Designing a minibinder against an orchid B3 domain-containing protein

The binder covers a surface of this orchid B3 domain-containing protein made up of a largely hydrophobic C-terminal strand and neighbouring loops bearing aromatic and charged side chains. Every gain, loss and unchanged result below, like every structure, is a computational estimate rather than a measurement.

Target sequence: MPEWVAKLTVDKGATLVWKVMEKEIYASDVSDQQNRFLIKKQIAEDRIRPAMTGDEIAAANLMSSGDFTTSKRRRLSGGEGEIGERKEGREHGGLPMMVYTRYGWGCLLYLTRWDASKASVLKGGNYREFHRRSFLAAGDVVEMWAFRDGHGKLCFIIGNKIDLEISL

Starting binder: MTLEEFLEGLSPEAQRATREAFAEAVRATGETTLSLDTVFEFLMPKLAGAPEELADRIVHEFWNAVREGARR

Modelled complex:
């Protein structure tokens, strides 16, 4: 576990911490026009979904289509939320979560499945500011870590991985 | 690469902060060959008291230098 992950997770009162992936940053991940961070489908299914509650899986649109059909029309729509995001949604809804840079800055983003891309994404109005504050560039290699904060909320940390050494 | 090679092209403020971070990391670890990840962890606290624009510039310069070094 990198020191920058350990420091942030302690500061946030984390109760569970795990590595999600190592990823090379695509040009599209730092595009002001695309405004999303891409997570391969298999990574989301293997490294994120197993640690999620059923409600979180539903909010992130990570349910299979069969799991989805009957509960959506029941009294579950009695809350203030919208009900229509459970099918092949791409740009609407998602699971809200805090996502942090390695520098400790964090913002609210949304985790959701993108069926057309065979992927999951982190997206939202704050994403442009997130990648600017992360100092990411295309070709960088990052580590992505997940944790449960002191209130049990699912969070991510994304930070550059450095392999280079220097000496006098 | 050497510390002086890494510092080439950085602003005077970025050079000074990075030299100080490297020296502190050497004292804390007892090593004179260090990962840049370790050096950066010592750099971050020095930037906490700096104006935001200066801190952002130094971080940007540091990561650009890391990228340049990695291409060698």
């Amino acid at each position: 576990m990198p020191e920058w992950v350990a420091k942030l997770t302690v500061d946030k009162g984390a109760t569970l911490v795990w590595k999600v992936m190592e990823k090379e940053i695509y040009a599209s991940d730092v595009s002001d026009q695309q405004n999303r961070f891409l997570i391969k489908k298999q990574i989301a299914e293997d490294r994120i979904r197993p640690a999620m509650t059923g409600d979180e899986i539903a909010a992130a649109n990570l349910m299979s289509s069969g799991d989805f059909t009957t509960s959506k029309r029941r009294r579950l729509s009695g809350g203030e939320g919208e009900i229509g995001e459970r099918k092949e949604g791409r740009e609407h809804g998602g699971l809200p979560m805090m996502v942090y840079t390695r520098y400790g800055w964090g913002c609210l983003l949304y985790l959701t499945r993108w069926d057309a891309s065979k992927a999951s994404v982190l997206k939202g109005g704050n994403y442009r500011e997130f990648h600017r504050r992360s100092f990411l560039a295309a070709g960088d290699v990052v580590e992505m870590w997940a944790f449960r904060d002191g209130h049990g909320k699912l969070c991510f940390i994304i930070g550059n991985k450095i392999d280079l050494e220097i000496s006098l | 690469m050497t510390l002086e090679e890494f510092l080439e092209g950085l602003s005077p403020e970025a050079q000074r902060a990075t030299r100080e971070a490297f020296a502190e990391a050497v004292r804390a670890t007892g090593e004179t060959t260090l990962s840049l990840d370790t050096v950066f962890e010592f750099l971050m606290p020095k930037l906490a008291g700096a104006p935001e624009e200066l801190a952002d510039r130094i971080v940007h310069e540091f990561w650009n230098a890391v990228r340049e070094g990695a291409r060698r």

Each mutant is built on and compared with the template, the best design so far. Mutations are always in the binder. Residues numbered above 100 belong to the target, and the others to the binder unless stated otherwise.

1. Problem: What does Asp37→Ile + Trp63→Tyr do to the starting design? Solution: Computed binding goes down sharply. Ile37 touches the target's Arg102 and Tyr103 but cannot keep aspartate's salt bridge to Arg102. Tyr63 finds backbone hydrogen bonds around Phe135 while giving up tryptophan's contacts with Arg102, Tyr103, Asn160 and Ile162, apparently a poor exchange.

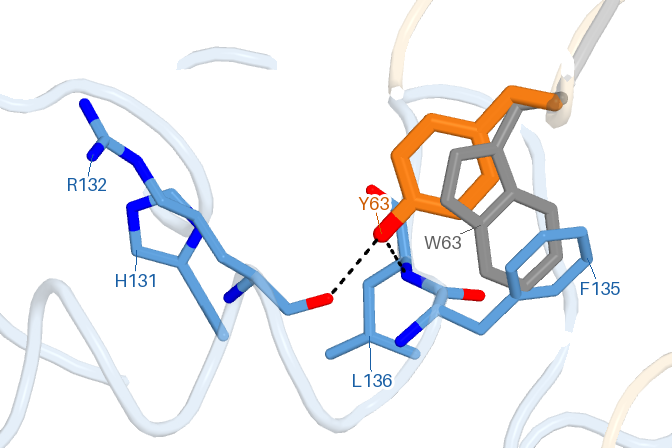
Trp63→Tyr near target Arg132, Phe135 and Leu136, with the old side chain gray, the new one orange and target residues blue. Throughout, dashed lines are the polar contacts of just the one model drawn; the text counts only contacts that most of the models share.

2. Problem: How does Thr2→Ser + Val39→Tyr + Phe40→Tyr + Glu52→Trp fare? Solution: It is predicted to weaken binding greatly, and the mutant cannot be placed reliably. In the template, Val39 meets Ile166, Phe40 meets Tyr103 and Glu52 pairs with Arg133. Crowding or the missing charge could be responsible, but the new contacts are unknown.

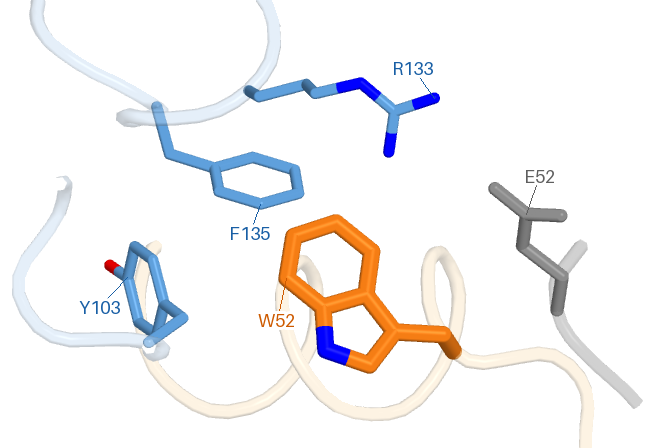
Glu52→Trp overlaid on the template's pose, with target Tyr103, Arg133 and Phe135.

3. Problem: What follows from Leu3→Ser + Arg67→Val? Solution: Computed binding goes down. Ser3 retains the backbone hydrogen bond to Ser167. Val67, short and uncharged, loses arginine's salt bridge to Asp140 and hydrogen bond to the Phe135 backbone, which seems the likelier cost.

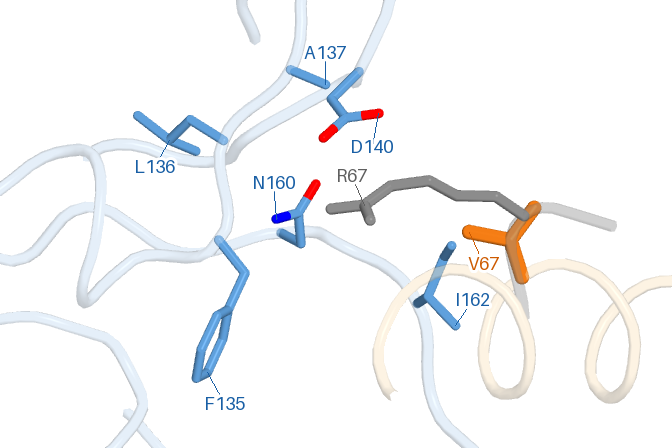
Arg67→Val with target Phe135, Ala137, Asp140 and Ile162.

4. Problem: What is the effect of Leu34→Ile + Phe62→Lys + Ala70→Glu? Solution: Computed binding drops steeply, and no dependable complex emerges. Leu34, on the binder's strand, had paired its backbone with Ile166, while the other positions had little target contact. The mutations may disturb the binder's own fold, though contacts cannot settle this.

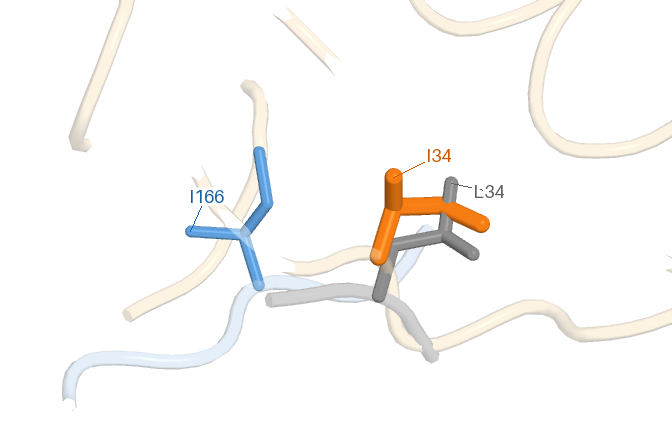
Leu34→Ile overlaid on the template's pose, beside target Ile166.

5. Problem: How does Ser35→Thr + Leu36→Asp compare with the template? Solution: The pair is predicted to weaken binding. Position 35 stays peripheral. Asp36, in helix 3, gains a salt bridge to Arg102 but loses leucine's contact with Ile166 and sits near the negative Asp163, suggesting that this spot suits a nonpolar residue better.

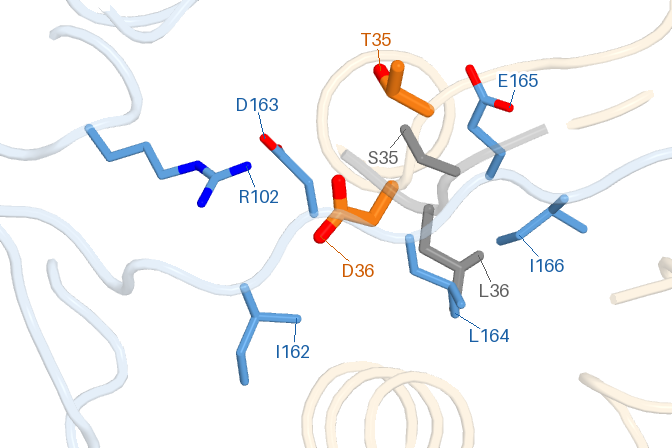
Leu36→Asp + Ser35→Thr with target Arg102, Asp163, Leu164 and Ile166.

6. Problem: What happens with Thr33→Gln + Asp37→Thr + Phe40→Gln + Gly69→Phe? Solution: Computed binding is essentially unchanged. Gln33 adds a hydrogen bond to Glu165. Thr37 swaps the Arg102 salt bridge for a hydrogen bond and touches the target's Glu3 and Trp4. Gln40 still lies against Tyr103, and Phe69 finds no lasting partner. Gains and losses plausibly cancel.

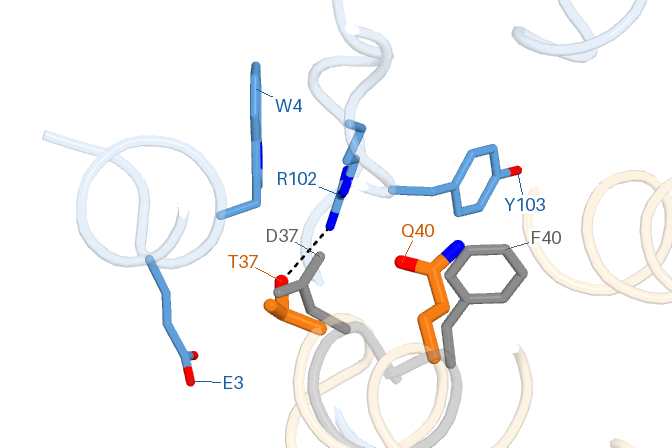
Asp37→Thr + Phe40→Gln with the target's Glu3, Trp4, Arg102 and Tyr103.

7. Problem: Where does Leu36→Ile + Glu41→Lys + Val66→Arg lead? Solution: Computed binding goes down. Ile36 keeps leucine's contacts, but Lys41 loses the salt bridges to the target's Lys7 and Arg102. Arg66 bonds to the Ile162 backbone yet brings its positive charge near Arg102, so repulsion may contribute.

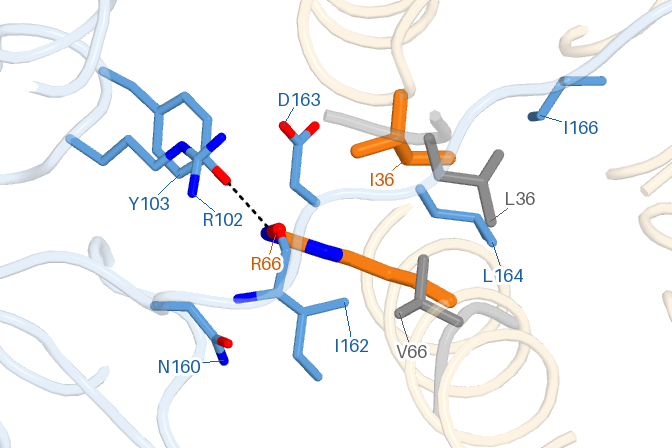
Val66→Arg + Leu36→Ile with target Arg102, Asn160, Ile162 and Leu164.

8. Problem: What comes of Met1→Leu + Thr33→His + Ser35→Arg? Solution: Predicted binding stays about level. Leu1 reproduces methionine's contacts, His33 adds a hydrogen bond to Glu165, and Arg35 now rests against that same glutamate. Such polar contacts may offer little when water competes for them.

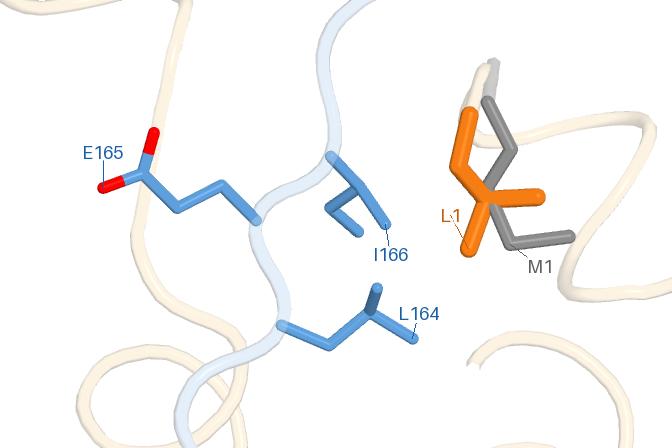
Met1→Leu with target Leu164, Glu165 and Ile166.

9. Problem: How does Leu36→Met + Val59→Lys fare? Solution: Computed binding goes up, and this mutant becomes the template. Met36 holds Leu164 but releases Ile166, while Lys59, in helix 4, holds Phe135 but releases Tyr103. Meanwhile Met1 gains a backbone bond to Glu165, Leu3 reaches Ile166 and Phe6 reaches Leu164. Flexible methionine may let the binder settle along the strand, though neither mutation is tested alone.

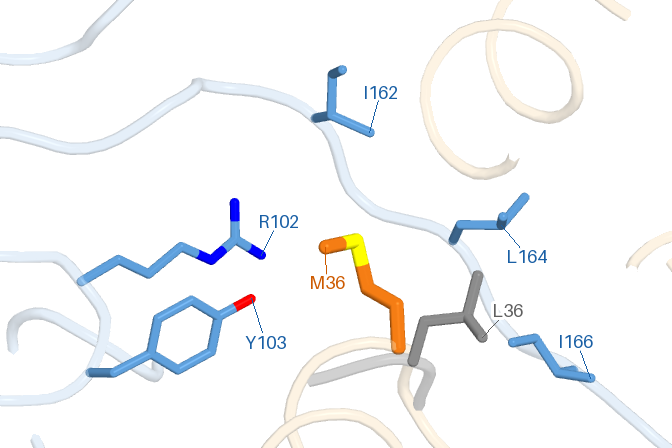
Leu36→Met with target Arg102, Ile162, Leu164 and Ile166.

10. Problem: What does Phe6→Met + Asp37→Glu do? Solution: It is predicted to weaken binding severely. Met6, in helix 1, keeps Ile166 but loses Leu164. Glu37 preserves the Arg102 salt bridge but not the hydrogen bond and packing that Asp37 makes with Tyr103 in this template. Side-chain length may therefore matter as well as charge.

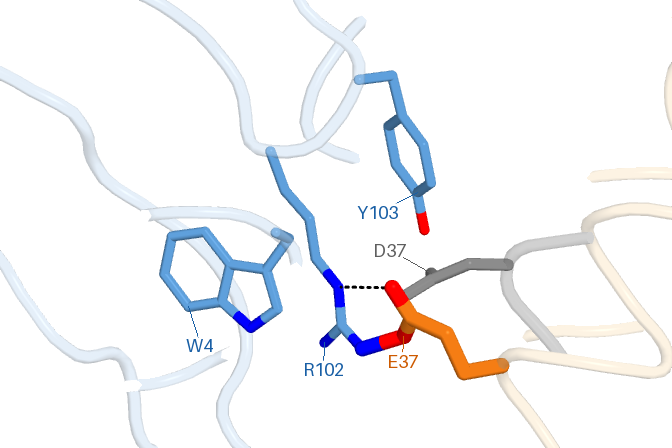
Asp37→Glu with the target's Trp4, Arg102 and Tyr103.

11. Problem: What results from Phe6→Val + Met36→Phe + Lys59→Leu + His60→Arg? Solution: Computed binding hardly moves, so the template stays. Phe36 extends to Arg102, Ile162 and Ile166, whereas Val6 loses Leu164. Leu59 and Arg60 remain against Phe135, but Arg60 approaches the positive Arg132. Broader packing perhaps offsets these costs.

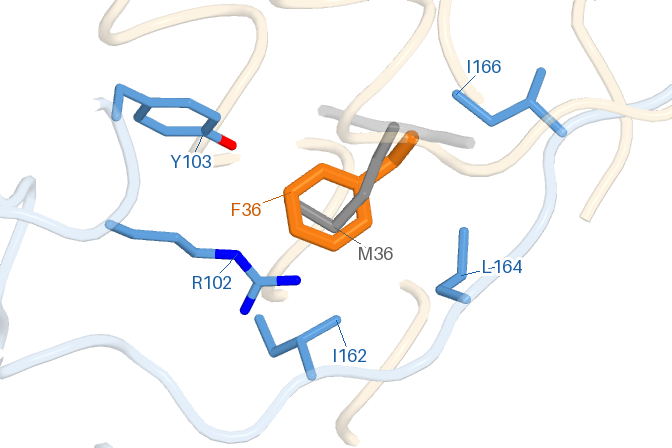
Met36→Phe with target Arg102, Ile162, Leu164 and Ile166.

12. Problem: What about Phe6→Tyr + Ser35→Thr? Solution: Computed binding falls. Tyr6 still covers Leu164 and Ile166, and Thr35 only grazes the strand, as serine did, so their own contacts offer no explanation. Elsewhere Asp37 loses its hold on Tyr103, a possible indirect cost.

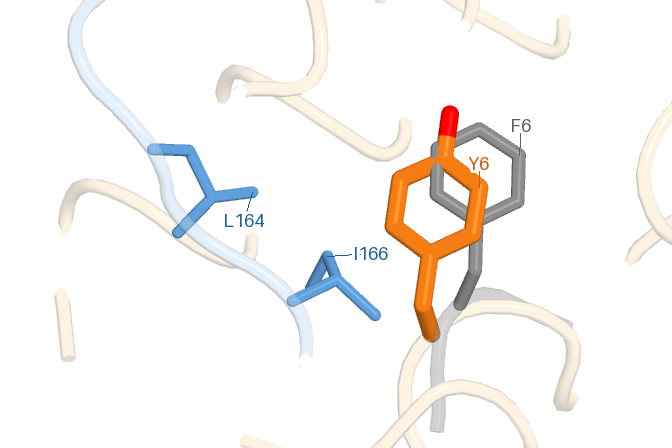
Phe6→Tyr with target Leu164 and Ile166.

13. Problem: What follows from Glu41→Leu + Lys46→Leu + Phe62→Tyr? Solution: The set is predicted to strengthen binding and is carried forward. Glu41 only brushes Tyr103 in the template, whereas Leu41 packs against it, a natural pairing of hydrocarbon and aromatic ring. Leu46 stays off the target and Tyr62 just skims Ile166, so the contacts point to position 41 without isolating it.

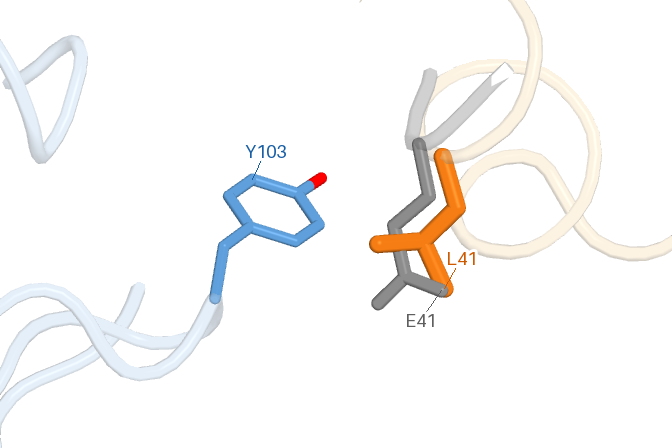
Glu41→Leu beside target Tyr103.

14. Problem: How does Met1→Val + Phe22→Leu compare? Solution: Computed binding goes down a long way. Val1 keeps the backbone bonds and adds contact with Ile166, but the smaller Leu22, in helix 2, loses Ser167. Leu3 also loses its backbone bond to Ser167 and Thr32 its packing with Leu168, suggesting a looser fit around the target's tail.

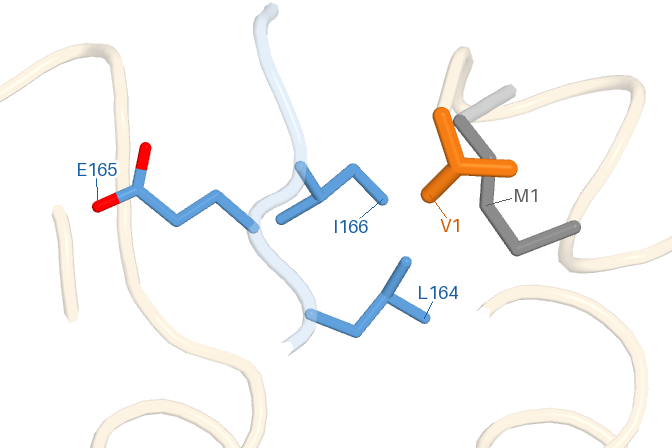
Met1→Val with target Leu164, Glu165 and Ile166.

15. Problem: What is the effect of Leu34→Val + Met36→Leu + Lys59→Leu? Solution: Binding is predicted to weaken greatly. Val34 keeps the Ile166 backbone bond, Leu36 adds Ile162 and Ile166, and Leu59 stays on Phe135. However, the contacts that Met1, Leu3 and Phe6 gained in mutant 9 disappear, which may outweigh the local packing.

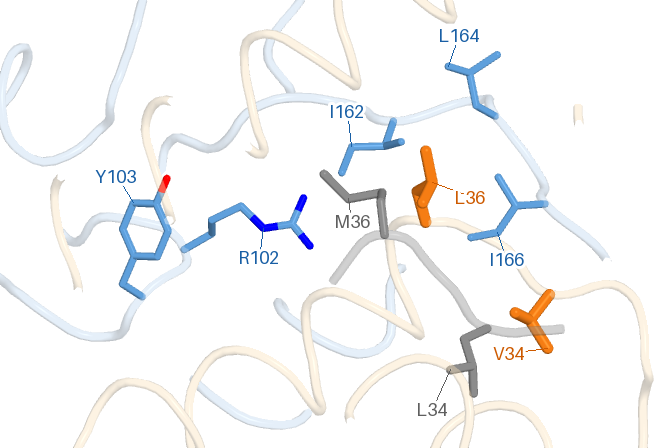
Met36→Leu + Leu34→Val with target Ile162, Leu164 and Ile166.

16. Problem: What happens with Phe22→Trp + Leu34→Tyr + Asp37→Glu? Solution: Computed binding falls sharply. Trp22 and Tyr34 keep the existing contacts, though their bulk could strain the binder. Glu37 retains Arg102 and bonds to the target's Trp4 but again abandons Tyr103, as does Leu41. Losing that tyrosine is a plausible cause.

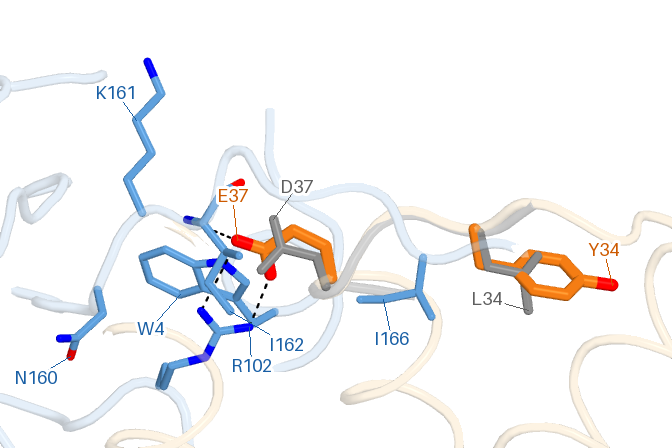
Asp37→Glu + Leu34→Tyr with the target's Trp4, Arg102 and Ile166.

17. Problem: Where does Arg16→Glu + Pro45→Glu + His60→Asp + Gly69→Ala lead? Solution: Computed binding goes up, making this the template. Positions 16 and 45 remain off the target, Ala69 scarcely meets Leu164, and Asp60 largely gives up histidine's contact with Phe135. Met36 gains Ile162 and Asp163, but contacts explain little here. Negative charge near Arg132, or steadier helices without proline and glycine, might help.

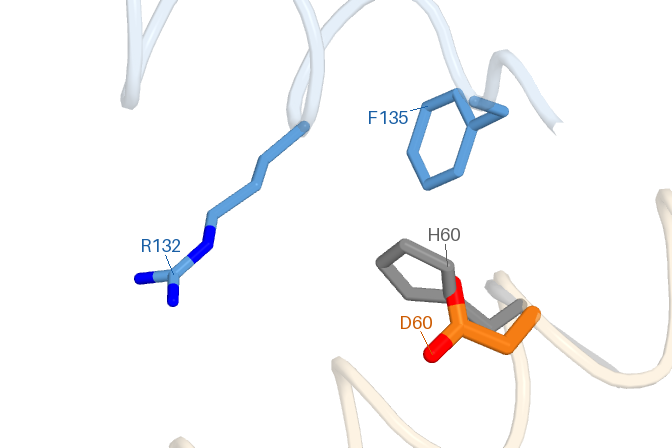
His60→Asp with target Arg132 and Phe135.

18. Problem: What does Met1→Phe + Leu3→Gln + Phe40→Ile + Arg67→Gln do? Solution: It is predicted to weaken binding substantially. Phe1 gains packing but loses the Glu165 backbone bond, Gln3 leaves Ile166 for Leu168, and Ile40 keeps its aromatic partners. Gln67 reduces the Asp140 salt bridge to a hydrogen bond and releases the Phe135 backbone. As in mutant 3, removing arginine may contribute.

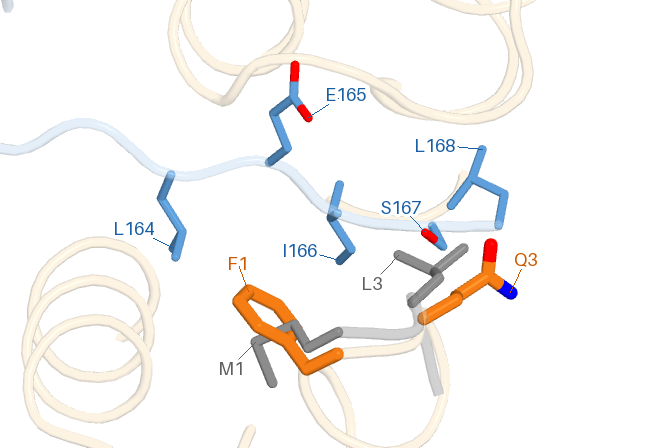
Met1→Phe + Leu3→Gln with target Leu164 through Leu168.

19. Problem: How does Leu34→Ala + Ser35→Asp + Leu46→Glu + Val66→Ile fare? Solution: Computed binding goes down. Contacts at the mutated positions are unchanged, but Thr32 loses its packing with Leu168, and Thr33 loses Glu165 and its hydrogen bond to Ser167. Small Ala34 may support the binder's strand less well, or Asp35 may repel Glu165.

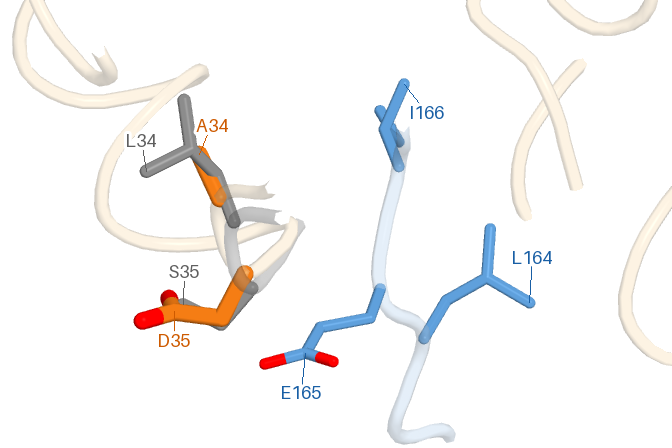
Leu34→Ala + Ser35→Asp with target Leu164, Glu165 and Ile166.

The best design is mutant 17, which also carries the mutations of mutants 9 and 13. Its computed binding is far stronger than the starting design's, and its interface is predicted with confidence.

Final binder: MTLEEFLEGLSPEAQEATREAFAEAVRATGETTLSMDTVFLFLMELLAGAPEELADRIKDEYWNAVREAARR

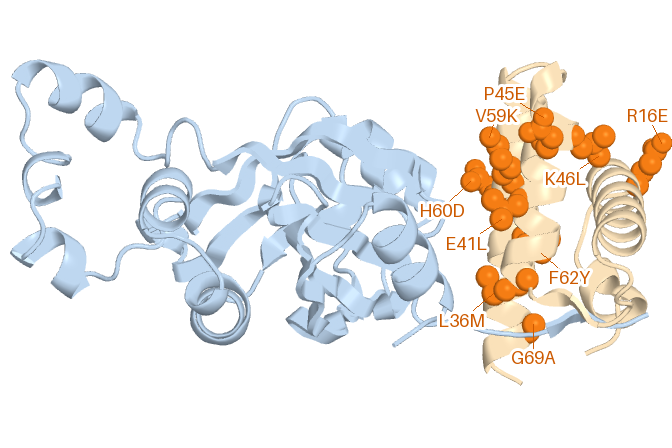
The final complex, with the target pale blue, the binder pale orange and side chains that differ from the start as orange spheres.

The predictions favor a binder that pairs its backbone with the target's Leu164 to Leu168 through positions 1, 3, 32, 34 and 36, and surrounds Ile166 with hydrophobic Leu3, Phe6 and Phe22. Position 36 suits a long nonpolar side chain such as methionine. The target's loops favor short, polar Asp37 at Arg102 and Tyr103, nonpolar Phe40, Leu41, Met44 and Trp63 around Tyr103, Lys59 against Phe135, and positive Arg67 at Asp140.

The predictions disfavor glutamate at 37, aspartate at 36, arginine at 66, and replacing Phe22, Leu34, Trp63 or Arg67. Because every mutant combines mutations, each of these preferences remains an inference.